Scientist: The target is the CobW C-terminal domain of the Escherichia coli zinc chaperone YjiA: ISSIVVELDYPVDISEVSRVMENLLLESADKLLRYKGMLWIDGEPNRLLFQGVQRLYSADWDRPWGDEKPHSTMVFIGIQLPEEEIRAAFAG

The starting binder is a nanobody, numbered sequentially along its chain: EVQLLESGGGEVQPGGSLRLSCAASGFSFSVAIMSWYRQAPGKQREWVSTIMLFPSPQYAESVKGRFTISRDNAKNTLYLQMSSLRAEDTAVYYCAKLPVGNIGGDPSESEADYWGQGTLVTVKP

All structures and binding effects here are computed rather than measured.

Should the mutant with M52I and F54I be considered a downgrade from the starting design, our first reference?

Colleague: Yes, a predicted downgrade, so the reference stays. In the binder's CDR2, F54 lies against target S18, M21, E22 and L25 on a helix and F50 and Y57 on strands. I54 reaches only target I14, S15 and S18 and loses the backbone hydrogen bond to Y57, which binder I52 hardly touches. Isoleucine probably cannot span helix and strands as the ring does, though either change could contribute.

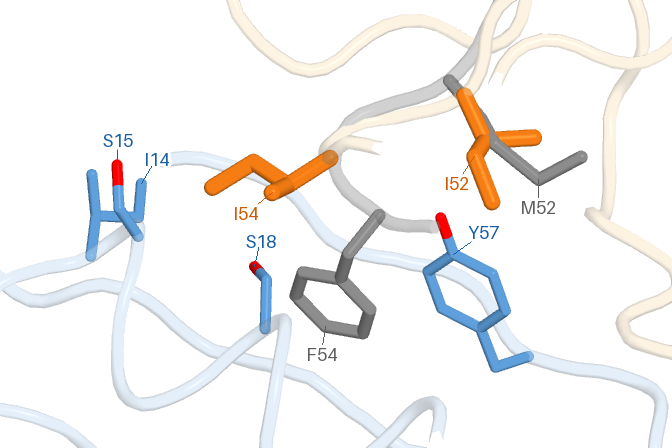
F54I and M52I near target I14, S15, S18 and Y57, with old side chains gray, new ones orange and target residues blue. Dashes in these pictures mark polar contacts in a single prediction; some don't hold up in repeat predictions, and the text doesn't count them.

Scientist: Do N102Q and I103E push affinity up or down?

Colleague: Far down, in the prediction. In the reference's CDR3, N102 rests on target L56, while I103 touches target L25, R55 and Y57 and pairs its backbone with that of R55. The mutant has no reliable pose. Burying a charge in place of isoleucine is a plausible cause.

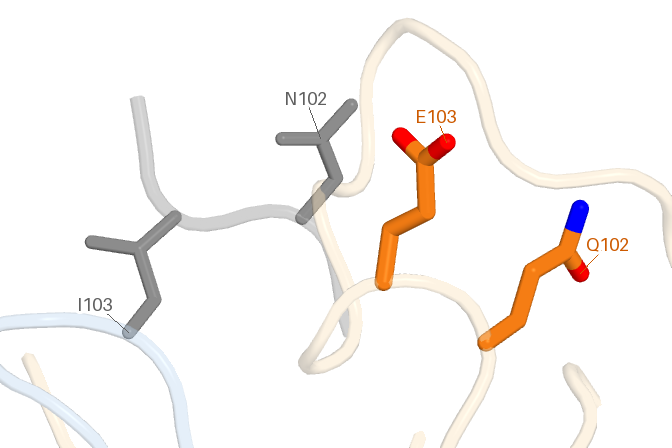
I103E and N102Q, with the old binder laid onto the new pose and no target residue close enough to draw.

Scientist: Predict the effect of V31F and L53Y on complex formation.

Colleague: It is predicted to be strongly disfavoured. Binder V31 normally sits against target D60 and W61, and binder L53 against target I14. With two larger, aromatic side chains, no dependable arrangement emerges. I suspect crowding but cannot assign it to either site.

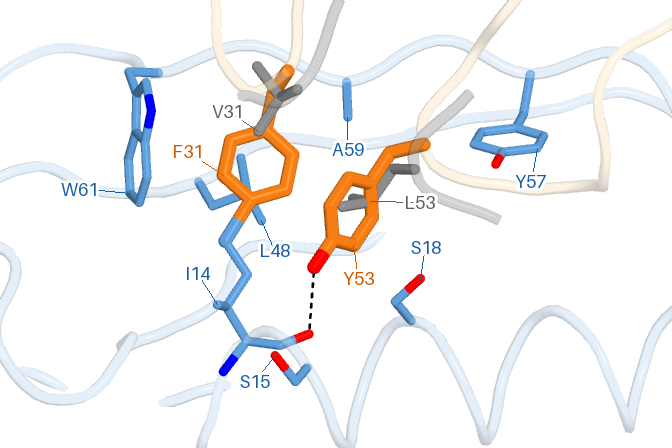
V31F and L53Y among target I14, S18, L48, Y57 and W61.

Scientist: Your verdict on P55L with P99A: tighter, looser or the same?

Colleague: About the same predicted binding, so neither is kept. Binder position 55 trades target E22 for L26, and position 99 still only grazes target S58. Binder S28 gains a hydrogen bond to target W61, but binder F54 loses its hold on target Y57. The gains and losses may cancel.

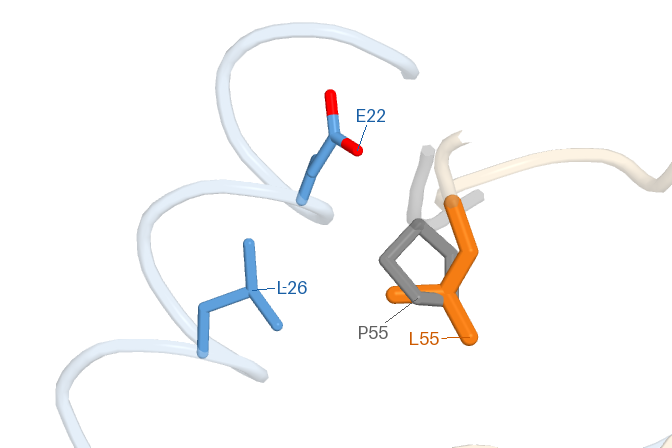
P55L beside target E22 and L26.

Scientist: Describe what P55F and G105P do to predicted affinity.

Colleague: It rises, and this mutant becomes the reference. Where proline touched only target E22, binder F55 lies against target M21, E22, L25 and Y57, and its backbone hydrogen-bonds to S18. Binder F54 gives up target M21 and picks up I14. Binder P105 merely brushes target R55, so broader coverage at 55 is the likelier explanation, though it is not tested alone.

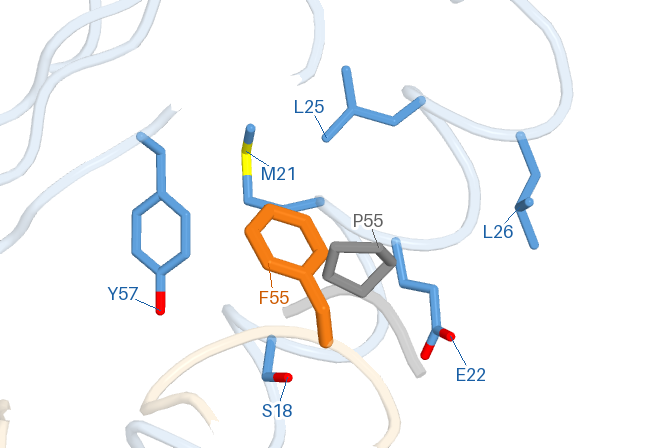
P55F with target S18, M21, E22, L25, L26 and Y57.

Scientist: Is M52A with L53A a downgrade from this new reference?

Colleague: Yes, it is modelled as one. Binder A52 still touches target Y57, but A53 loses leucine's contacts with target I14 and L48. The binder's backbone at 53 and 54 now hydrogen-bonds to target S18 instead of Y57. Removing leucine's hydrophobic surface may be the main cost.

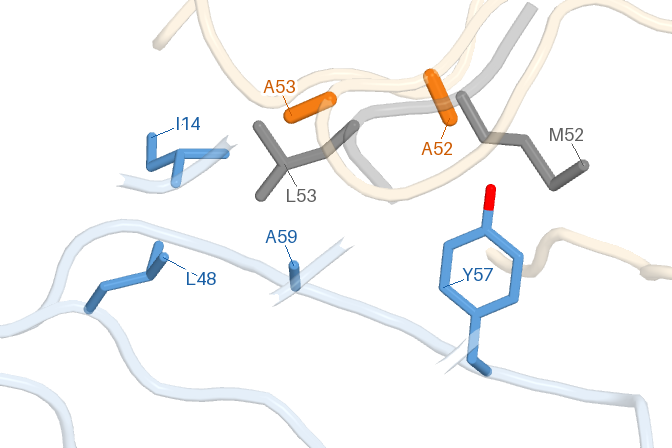
L53A and M52A near target I14, L48, Y57 and A59.

Scientist: I'd welcome your opinion on S30M with F54N: does affinity go up or down?

Colleague: It is expected to go sharply down. Binder S30 hydrogen-bonds to target W61 in the reference, and binder F54 nestles among target I14, V17, S18, F50 and Y57. The mutant cannot be placed with confidence. Methionine lacks serine's hydroxyl, and asparagine is small and polar for a mostly hydrophobic patch, so both could hurt.

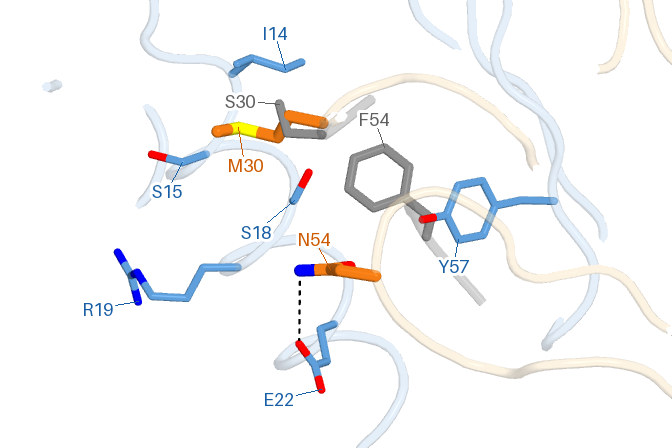
F54N and S30M near target I14, S18, E22 and Y57, with the old binder laid onto the new pose.

Scientist: What do V31I and L53S mean for complex formation?

Colleague: It is predicted to be much less favourable. The reference sets V31 against target A59, D60 and W61, and L53 against target I14 and L48. No trustworthy pose remains. Serine, like alanine, would leave those last two hydrophobic residues poorly covered, although the extra bulk at 31 may also matter.

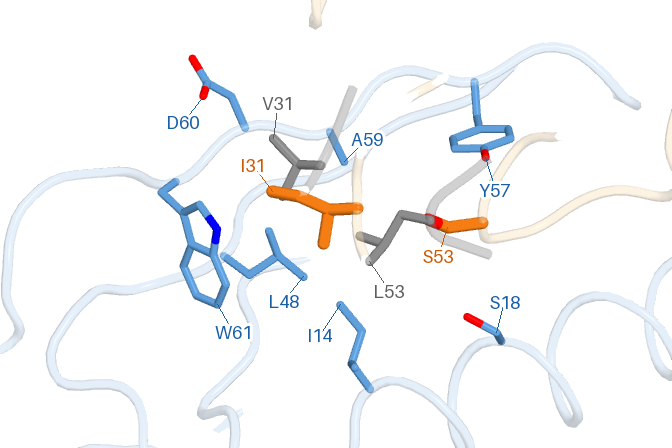
L53S and V31I with target I14, L48, A59, D60 and W61.

Scientist: Tighter, looser or the same for S30M, S56Y, G101M and I103E together?

Colleague: Far looser, by prediction, with no convincing pose. Each replaced binder residue makes hydrogen bonds: S30 to target W61, S56 to target E22, and G101 and I103 to the target backbone at Y57 and R55. S30M and I103E both appear in earlier poor mutants, but the four effects cannot be separated.

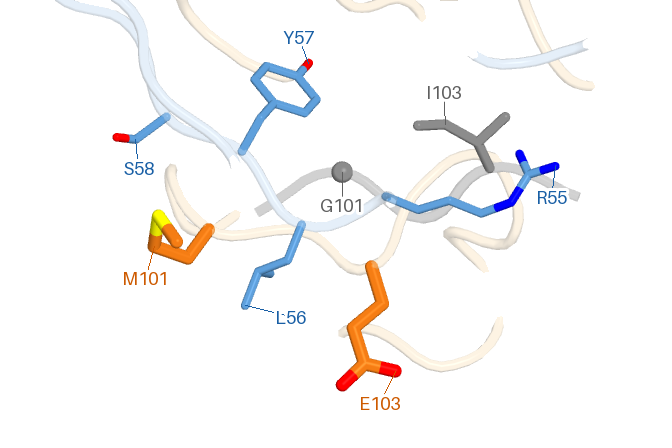
G101M and I103E beside target R55, L56, Y57 and S58, with the old binder laid onto the new pose.

Scientist: How does predicted affinity respond to M52G, F55N, I103V and A112V?

Colleague: It rises greatly, and all four enter the reference. Binder N55 gives up phenylalanine's helix contacts but both touches and hydrogen-bonds to target Y57. Binder V103 stays hydrophobic, keeps the backbone pairing with target R55, and meets target E22, L25, L26 and Y57.

Binder G52 scarcely reaches target Y57, while binder I33 now rests on it, perhaps using room that methionine vacates. Binder V112 makes no lasting contact. A better fit around the tyrosine seems plausible, but the credit belongs to the set.

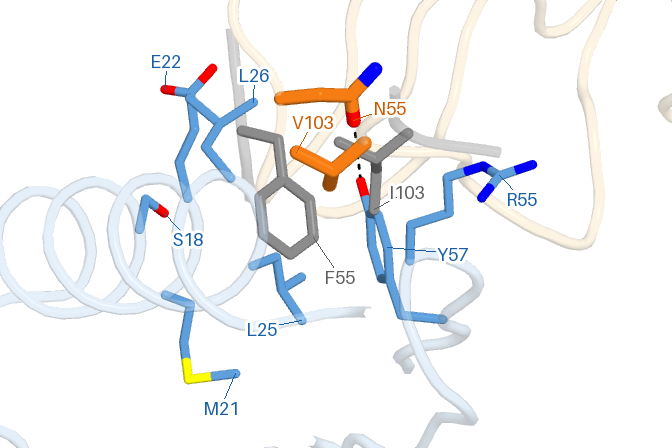
I103V and F55N with target S18, M21, E22, L25, L26, R55 and Y57.

Scientist: Should P105G with D106P count as a downgrade?

Colleague: No, a slight predicted upgrade, and both are carried forward, restoring the original glycine at 105. Neither binder position touches the target steadily before or after, so the contacts do not explain the gain.

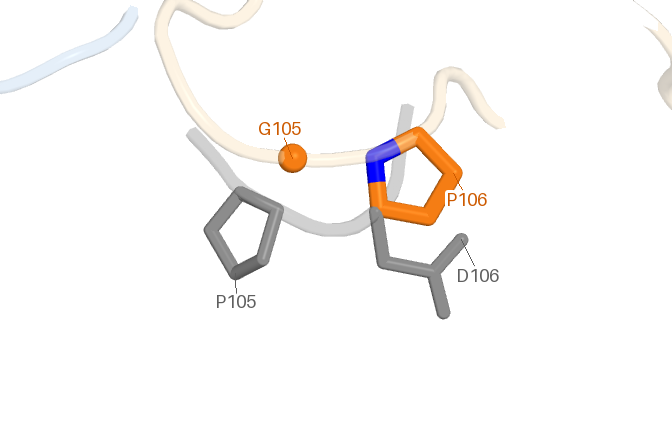
P105G and D106P, with no target residue near enough to draw.

Scientist: Which way do F54V and S56R move affinity?

Colleague: Steeply down, as computed. Binder V54 retains target M21, F50 and Y57 and exchanges S18 for E22. Binder R56 replaces serine's side-chain hydrogen bond to target E22 with a salt bridge. Those contacts look reasonable and do not account for the drop. Valine may fill the space less well than the ring, or arginine may be costly to accommodate.

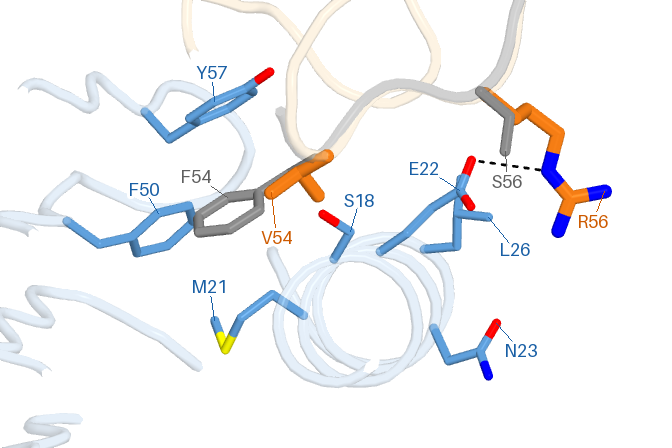
F54V and S56R near target S18, M21, E22, F50 and Y57.

Scientist: Predict how P99G and N102Q affect complex formation.

Colleague: They are predicted to leave it essentially unaffected, and the reference stands. Binder position 99 still only skims target Y57 and S58. Binder Q102 keeps target L56 and adds R55. This tolerance points to I103E as the likelier problem in the earlier pairing with N102Q, though the background differs.

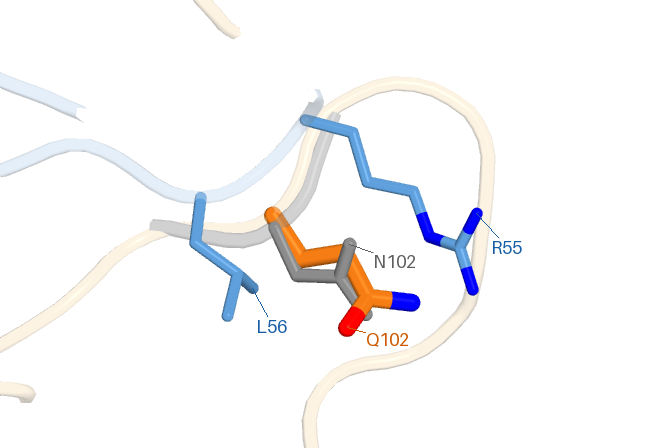
N102Q beside target R55 and L56.

Scientist: And the verdict on N55D with P106E: tighter, looser or the same?

Colleague: About the same in the model, so neither is adopted. Binder D55 touches and hydrogen-bonds to target Y57 just as asparagine does, and binder position 106 still has no steady contact. Asparagine and aspartate are similar in size and both accept hydrogen bonds, which may matter more here than charge.

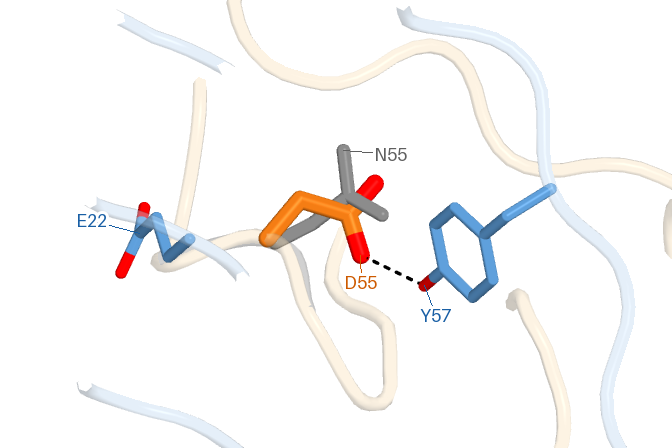
N55D beside target E22 and Y57.

Scientist: Describe the effect of S28W and V31F on predicted affinity.

Colleague: It falls a long way. In the reference's CDR1, S28 hydrogen-bonds to target D60, and V31 leans on target D60 and W61. The mutant's placement is uncertain. Two large rings probably fit badly where small side chains sit close to the target strand.

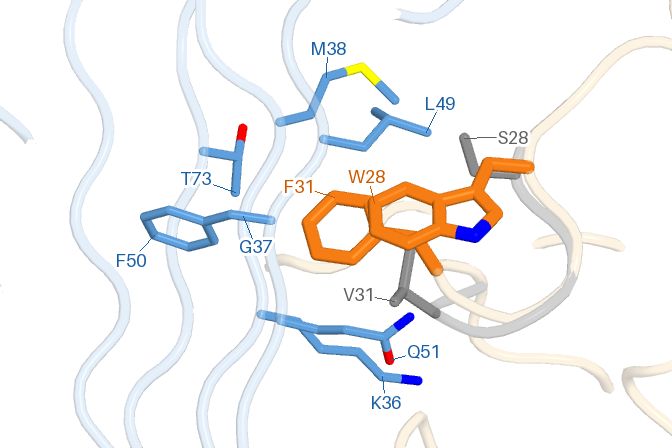
V31F and S28W near target K36, M38, F50 and Q51, with the old binder laid onto the new pose.

Scientist: Would you call V31I with G101Y a downgrade?

Colleague: Yes, a large predicted one. Binder I31 keeps target D60 and W61 and adds L48. Binder Y101 preserves the backbone pairing with target Y57 and also presses against it. However, binder I33 loses that tyrosine, and binder S28 and L53 lose their hydrogen bonds to target D60 and S18, respectively. The added bulk may displace neighbouring contacts.

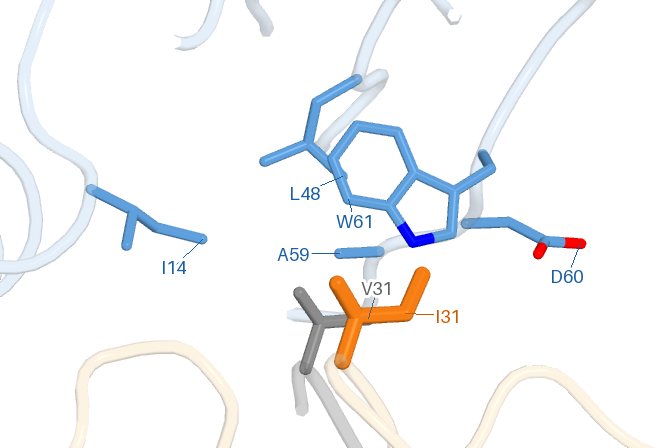
V31I with target I14, L48, A59, D60 and W61.

Scientist: Which design is best overall?

Colleague: The one carrying M52G, P55N, I103V, D106P and A112V relative to the start. It has a confidently modelled interface and is predicted to bind far better than the starting design: EVQLLESGGGEVQPGGSLRLSCAASGFSFSVAIMSWYRQAPGKQREWVSTIGLFNSPQYAESVKGRFTISRDNAKNTLYLQMSSLRAEDTAVYYCAKLPVGNVGGPPSESEVDYWGQGTLVTVKP

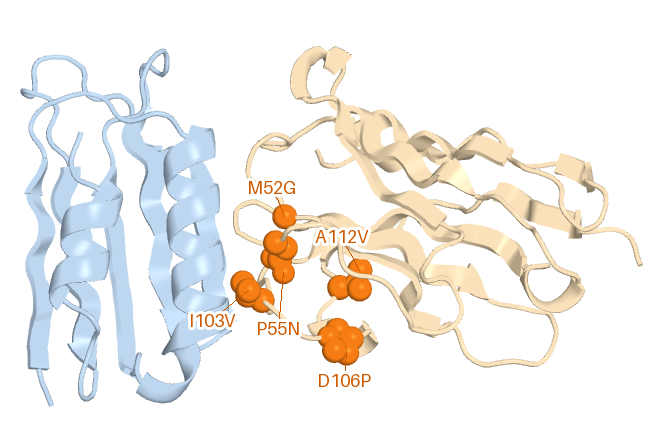
The final complex, with the target pale blue, the binder pale orange and side chains that differ from the start as orange spheres.

Scientist: What does this target want from a binder?

Colleague: The predictions favour surrounding target Y57 while covering the neighbouring helix. In CDR2, that means leucine at 53 against target I14, phenylalanine at 54 bridging helix and strands, asparagine or aspartate at 55 bonding to target Y57, and serine at 56 bonding to target E22.

In CDR3, they favour backbone pairing with target Y57 and R55, through glycine at 101 and a branched hydrophobic residue at 103. In CDR1, small S28 and V31 suit the surface at target D60 and W61, while binder I33 adds contact with target Y57. Binder positions 99, 102, 105 and 106 appear more forgiving.

The predictions argue against added bulk at 31 or 101, a negative charge at 103, and replacing binder L53 or F54, although each lesson is inferred from combined changes. Even a new salt bridge or extra packing can accompany much weaker predicted binding.